# Nanobody mutations against an alphaproteobacterial proteophosphoglycan

The target was a proteophosphoglycan from Alphaproteobacteria, possibly a single domain of it.

Target sequence: MGRRVQEGDFDFFSEEIPQSALDLPVPLEGRSYCGDLDIRIDQAGVWYYNGTPIGRKEMVCLFASILMRAEDGVYWLISPTEMGRIEVEDAPFIATQIFTHGEGEDQIISFCTNVDKLITISEDVPIIMKPSPVTGVLTPYVAMPGAIEARIERAVYYDLVEHGTAMDLDDEKIFGVWSSGSFFPLGSLQDSDA

Starting nanobody, numbered sequentially along the chain: EVQLVESGGGLVQAGGSLRLFCAASGFTISNDIMAWLRQAPGKRREWVALIFSDGFALYADSVKDRFTISRDNAKNTVSLQMNSLKPEDTAIYFCARIDPGFDILWGQGTQVTVSS

In silico complex, binder last:
Amino acid sequence: MGRRVQEGDFDFFSEEIPQSALDLPVPLEGRSYCGDLDIRIDQAGVWYYNGTPIGRKEMVCLFASILMRAEDGVYWLISPTEMGRIEVEDAPFIATQIFTHGEGEDQIISFCTNVDKLITISEDVPIIMKPSPVTGVLTPYVAMPGAIEARIERAVYYDLVEHGTAMDLDDEKIFGVWSSGSFFPLGSLQDSDA
Amino acid sequence: EVQLVESGGGLVQAGGSLRLFCAASGFTISNDIMAWLRQAPGKRREWVALIFSDGFALYADSVKDRFTISRDNAKNTVSLQMNSLKPEDTAIYFCARIDPGFDILWGQGTQVTVSS
């Protein structure tokens, strides 16, 4: 049951607003805290409600459009009047298609996600290689605005690598990709020489 | 028998208000997302509002700030308060259950007519 966050709400419901809600980049006044929404996004990017996969993509896209990440890394659905916490196992979005335009340093790389969001890679929206929180394996992600993450699907990553090049940085050969005038490292070629 | 029955529709002048009700029978709504949709003459059925079991509500842009969806799990009902009605709101309004698999169960609908 959603209720506006107001003086006295804690007294009536015995439910405490978690610290994560206070760290959201939006004002809490005028919004009802609905607790945990029983939504989970698994490591394959499948959205569940009450343990059952959400079968309508339009609903997934609607919920994805109001997704926010708090400073502590917890994800929330935030509307003008409501807020509720959700679970995300790895990343909430999966990059499932790649598009490229231009060549060399003039290349522009974009991804489309499983929730139909188009993401253009730039200095402000970088590709980041880091260990997956689920597997611990070095995994490619896109850091989207608001620190929201999209994991790059394995097949898409192989396509991405086909648009990459080697570059000498600080006496080391680094493999990566150009996009929007910036270079995004993907790995060291010392490993590739083996 | 699983059933949704809408009521509260009628004729109202522009700027007026109506409250629609939906009674569920044969199942409890406590774990379901419930929704209101509408279909105007000659148009496709469109989403109006939905509400999660815990009260988290979402609205289509065309009705935002004018309509309010609410649920009463104890009475097994859903309602839609419609304020500042416009002729463009004229439609058959349907209550819907979206179960966890996101299949949709529909009611028979209730007519809302907004005269200018």

All structures and effects on binding were computed, and none was measured.

## Step 1: F56L

F56L was predicted to be deleterious relative to the starting nanobody, which remained the reference for comparison. In CDR2, F56 had rested against target C34, L37, I66, L77, E82 and M83, whereas the mutant could not be placed reliably. Leucine was probably too small to fill this broad, mostly hydrophobic pocket.

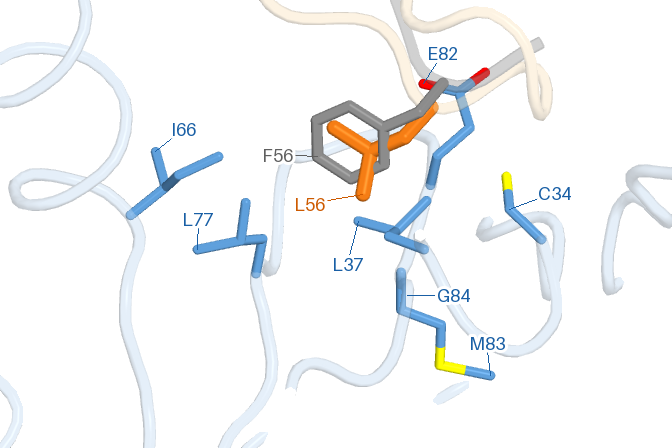
F56L near target C34, L37, I66 and L77, with the old side chain gray, the new one orange and target residues blue. Here and below, any dashes link polar atoms that lie close in one sampled model; a bond that most other predictions lack is treated as absent in the text.

## Step 2: F52L

Computed binding went up with F52L, and this variant became the reference. The smaller CDR2 side chain kept target L37 and Y49 but gave up I39 and F63. As the nanobody shifted, its F102 left target I54 and M59, while its P100 gained contact with target Y49 and a backbone hydrogen bond to G55. The benefit may have come from this repositioning of CDR3.

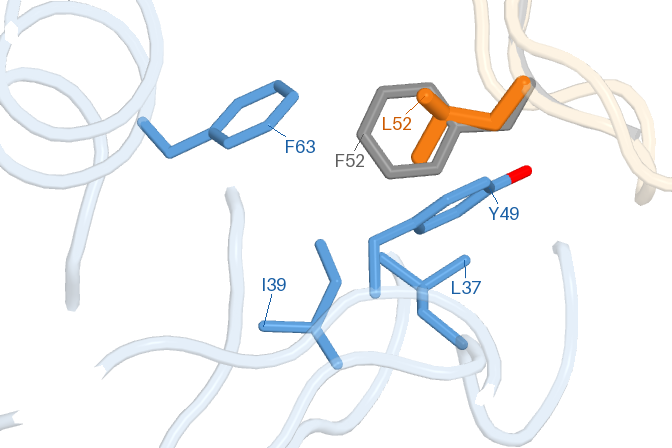
F52L among target L37, I39, Y49 and F63, with the old binder laid onto the new pose.

## Step 3: N31K/D103N/L105D

Predicted binding was weaker with N31K/D103N/L105D, so the set was dropped. In CDR1, N31 had grazed target Y49 and N50, and lysine grazed only N50. CDR3 positions 103 and 105 made no lasting contact in either form. The pose changed, with binder F102 settling against target Y49, T52 and I54 and binder P100 losing its Y49 and G55 interactions. No single mutation could be held responsible.

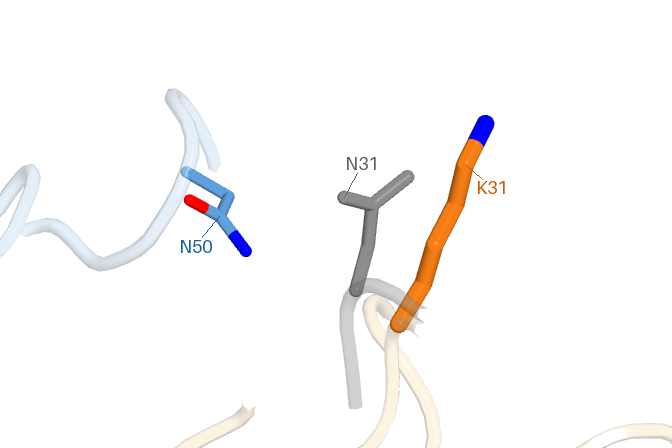
N31K beside target N50.

## Step 4: N31S

N31S was predicted to be neutral and was not kept. Serine replaced a glancing contact with a backbone hydrogen bond to target N50, and a shift brought binder L50 against target F63. These additions brought no net benefit, perhaps because position 31 lay at the rim of the interface.

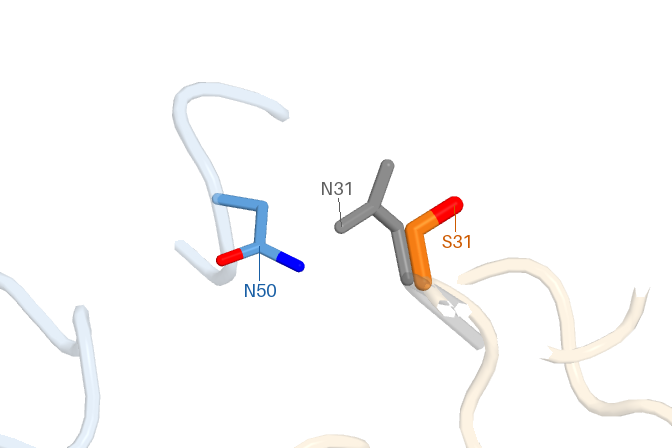
N31S beside target N50.

## Step 5: S53T

By the model, S53T made the nanobody less likely to bind, and serine was retained. Threonine preserved this CDR2 position's hydrogen bonding to target Y49, but the pose moved. Binder A57 gained a backbone hydrogen bond to target S79, binder F102 returned to target I54 and M59, and binder P100 lost target Y49 and G55. The added methyl group may have disturbed the arrangement reached in step 2.

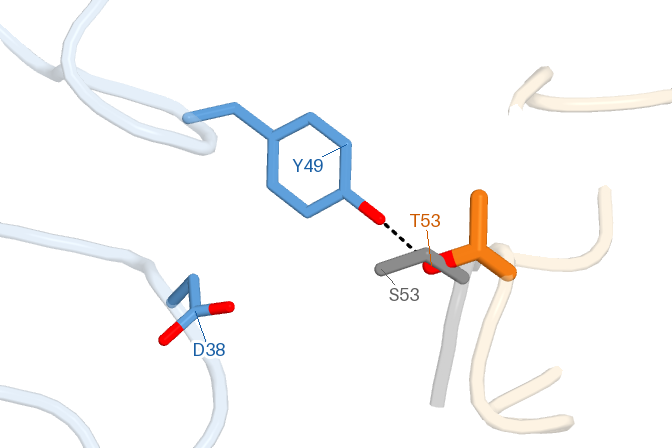
S53T near target D38 and Y49.

## Step 6: L50A

L50A was predicted to be severely damaging and was discarded. Binder L50, in CDR2, had only brushed target L62, yet the alanine variant had no credible pose. So light a contact did not explain the loss, and leucine may instead have supported neighbouring binder side chains.

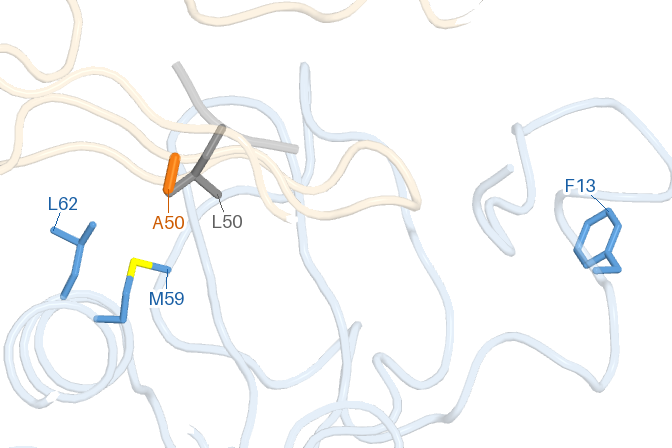
L50A near target F13, M59 and L62.

## Step 7: L58Y/F102L/I104L

Computed binding went down sharply with L58Y/F102L/I104L, leaving the reference unchanged. Binder L58, in CDR2, had lain against target L62 and I66. In CDR3, F102 had made a backbone hydrogen bond to target R56, and I104 had leaned on the same arginine. No dependable complex emerged. Tyrosine may have crowded the target helix, although the mutations were not separated.

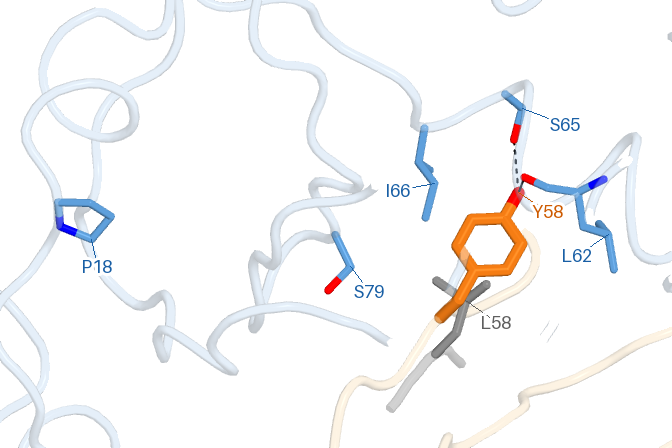
L58Y near target L62, S65 and I66.

## Step 8: P100L

P100L was predicted to be tolerated without benefit, so proline stayed. Leucine kept the contact with target Y49 and the backbone bond to G55, and also reached T52 and I54. In the shifted pose, binder D99 formed a backbone hydrogen bond to target R56. The extra packing may have been offset by the loss of proline's rigidity.

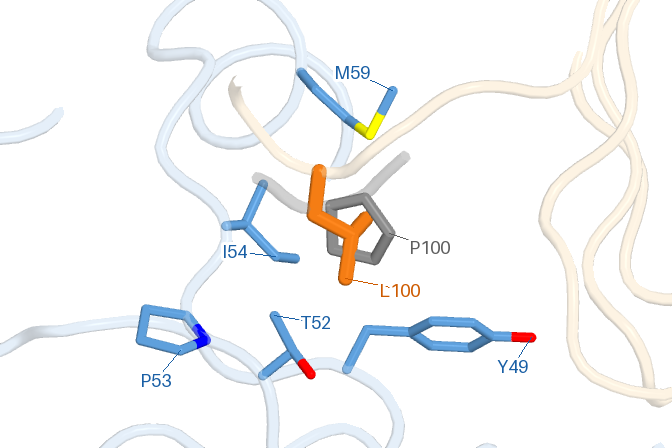
P100L near target Y49, T52 and I54.

## Step 9: N31T/I33M/F56Y

N31T/I33M/F56Y was predicted to be strongly deleterious and was rejected. Binder N31 had been peripheral, but I33 in CDR1 had contacted target Y49 and M59, and F56 had filled its pocket. The variant's placement was uncertain. Burying a tyrosine hydroxyl among hydrophobic residues was one possible cost, and the more flexible methionine was another.

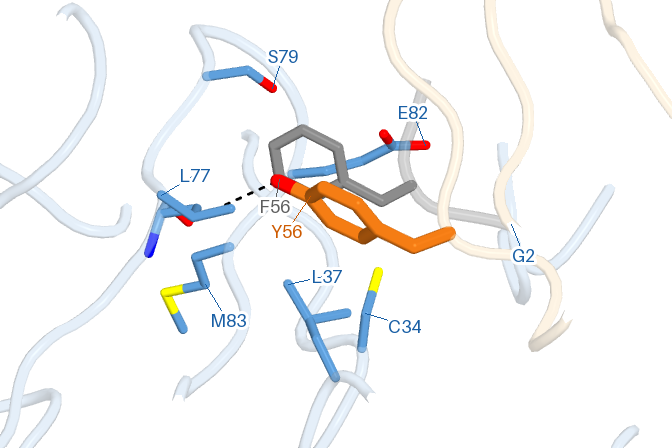
F56Y near target C34, L37, L77 and M83.

## Step 10: N31Y/L52Y/G101R

The N31Y/L52Y/G101R variant was far less likely to bind, by the model, and was set aside. All three mutations added bulk, at binder N31 near target Y49 and N50, at L52 against target L37 and Y49, and at CDR3 residue G101 beside target P53, G55 and R56. No reliable pose was found. Crowding, or repulsion between the new arginine and target R56, may have contributed.

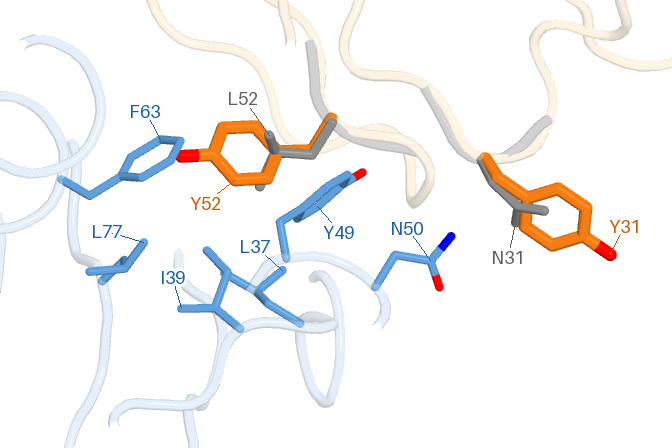
L52Y and N31Y near target L37, Y49, N50 and F63, with the variant laid onto the earlier design's pose.

## Step 11: D32N/L58V/F102R

D32N/L58V/F102R was predicted to be advantageous and gave the new reference. Valine kept target L62 and I66 and added F63. CDR1 position 32 lost its faint contact with target Y49, and R102 did not retain the backbone bond to target R56. With the shift in pose, binder framework residue W47 met target E58 and binder L50 met target F63, while binder P100 lost its bond to target G55. Better packing along the helix may have outweighed the lost hydrogen bonds, but the credit could not be assigned to one mutation.

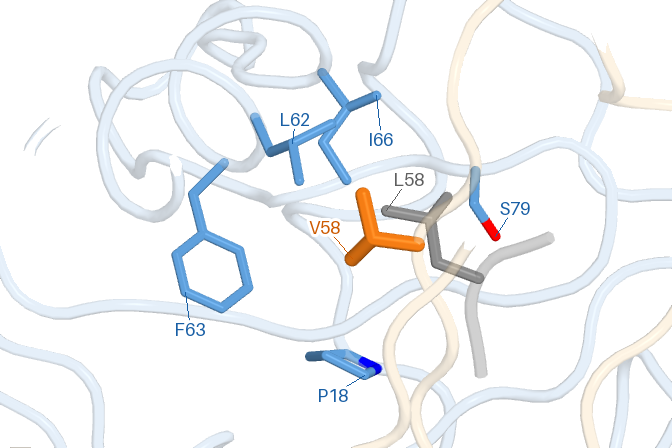
L58V near target L62, F63 and I66.

## Step 12: I104D

Predicted binding was weaker with I104D, and isoleucine was retained. Aspartate replaced packing against target R56 with a salt bridge, while binder I98 in CDR3 lost contact with target M59. The ion pair apparently did not repay the cost of desolvating its charges and giving up nonpolar contact.

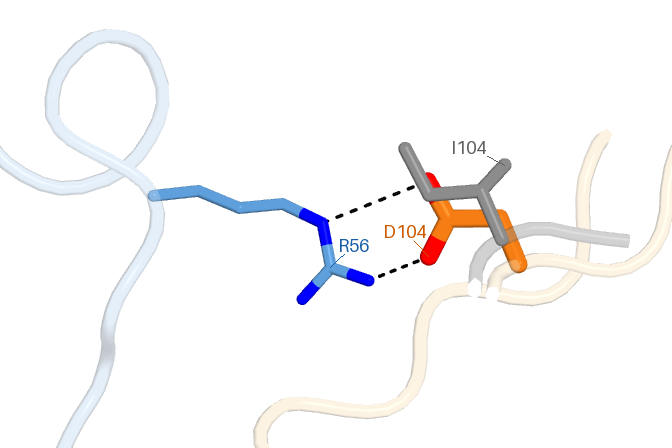
I104D beside target R56.

## Step 13: I33F/F56L/A57Q

Computed binding went down steeply with I33F/F56L/A57Q, which was not carried forward. Binder F33 reached beyond target Y49 to M59 and F63, Q57 made only glancing contacts, as alanine had, and D54 gained target L37. However, L56 lost target C34, L37 and M83, while binder L52 lost its packing on target Y49 and S53 its backbone bond to that residue. An underfilled pocket was consistent with step 1, although the other mutations may have added to the loss.

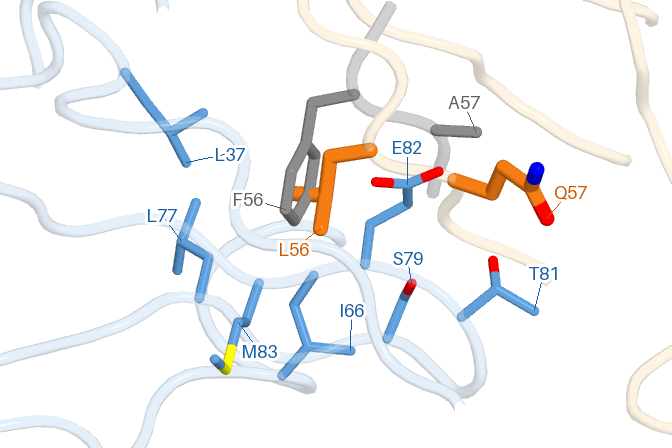
F56L and A57Q near target L37, I66, L77, S79 and E82.

## Step 14: I33Y/L50M/I104Q

I33Y/L50M/I104Q was predicted to be highly damaging, and the reference stood. Binder I33, L50 and I104 had contacted target Y49, F63 and R56, respectively, and the variant could not be docked convincingly. Replacing these branched aliphatic side chains with more polar or flexible ones may have loosened the fit.

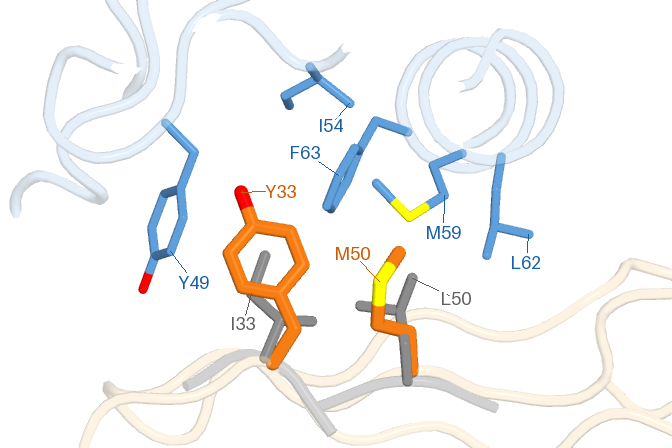
I33Y and L50M near target Y49, M59, L62 and F63.

## Step 15: V58M/D99E/I104L

With V58M/D99E/I104L, predicted binding was much weaker, and the set was discarded. Binder V58 had sat against target L62, F63 and I66, and I104 against target R56, while D99 had no persistent partner. These fairly conservative mutations left no trustworthy pose to explain the loss. I104L had also appeared in step 7 but was never tested alone.

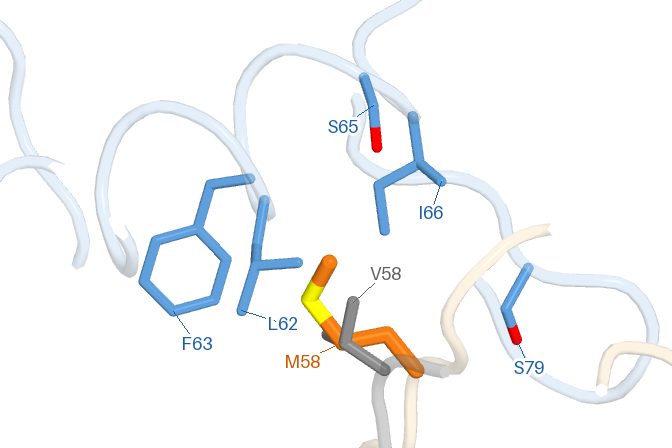
V58M near target L62, F63 and I66.

## Step 16: D54K/V58L/R102G

D54K/V58L/R102G was predicted to be beneficial, and the variant became the reference. In CDR2, D54 had only skimmed target M1, L37 and Y49, whereas lysine formed a salt bridge with target D38 and a hydrogen bond to the D36 backbone. L58 kept valine's partners on the helix. Binder G102 and P100 restored the backbone bonds to target R56 and G55, respectively, although the shift separated binder W47 from target E58 and L50 from target F63. Matching the acidic loop's charge plausibly helped, as may removing an arginine near target R56.

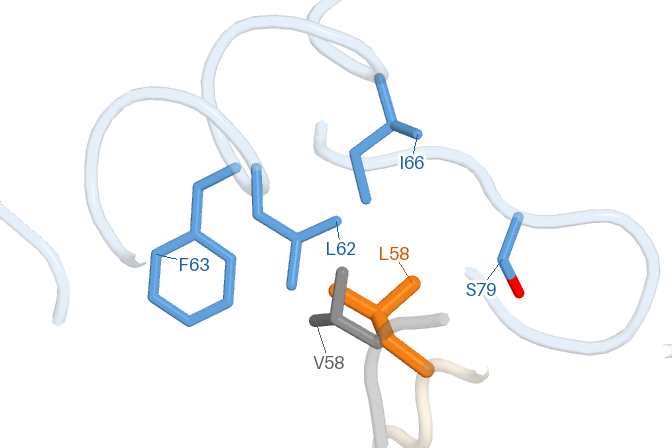
V58L near target L62, F63 and I66.

## Step 17: N32Y/K54D/I98V

N32Y/K54D/I98V was predicted to be markedly deleterious and was rejected. Binder position 32 remained without a stable partner, and V98 kept isoleucine's contact with target M59. Aspartate at 54 touched target L37 but lost the interactions with D36 and D38. The pose also moved, bringing binder L50 onto target F63 and taking P100 off target Y49. The charge reversal was a plausible cause, though it was not isolated.

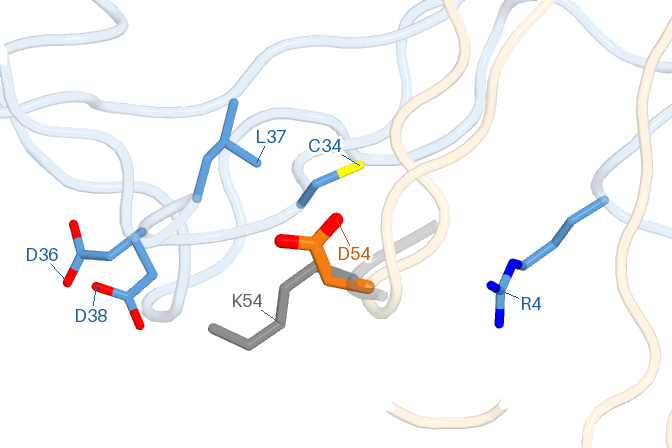
K54D near target D36, L37 and D38.

## Final design

The best design came from step 16 and carried D32N/F52L/D54K/F102G relative to the start. Its predicted binding was far stronger, with moderate confidence in the modelled interface.

Final sequence: EVQLVESGGGLVQAGGSLRLFCAASGFTISNNIMAWLRQAPGKRREWVALILSKGFALYADSVKDRFTISRDNAKNTVSLQMNSLKPEDTAIYFCARIDPGGDILWGQGTQVTVSS

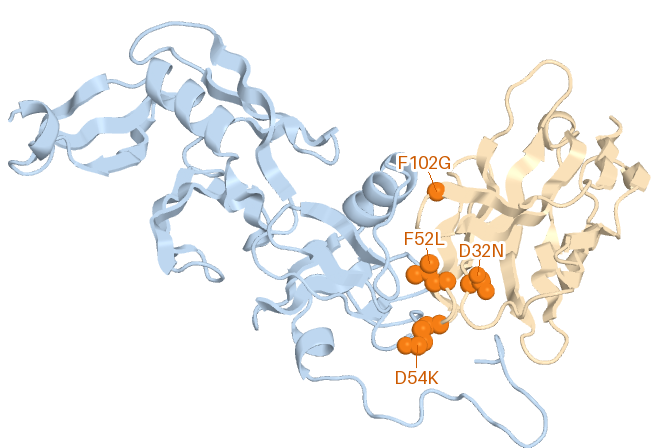
The final complex, with the target pale blue, the binder pale orange and side chains that differ from the start as orange spheres.

## What the predictions favored

The predictions favored a hydrophobic CDR2 core. Binder F56 filled the pocket around target L37, I66, L77 and M83, and leucine or valine at 58 covered the helix at target L62, F63 and I66. Binder L50 was needed despite little direct contact. Around target Y49, the preferred binder residues were I33, a leucine rather than phenylalanine at 52, and a hydrogen-bonding serine at 53.

At the edges, the best design placed K54 against the target's acidic D36–D38 loop. Its CDR3 used backbone hydrogen bonds from P100 and G102 to target G55 and R56, with nonpolar I98 and I104 against target M59 and R56.

The single mutations argued against shrinking binder L50 or F56, branching S53, or making I104 acidic. Tyrosine at binder positions 33, 52, 56 or 58 was also disfavored, though only in combinations. Added contacts alone did not ensure stronger predicted binding.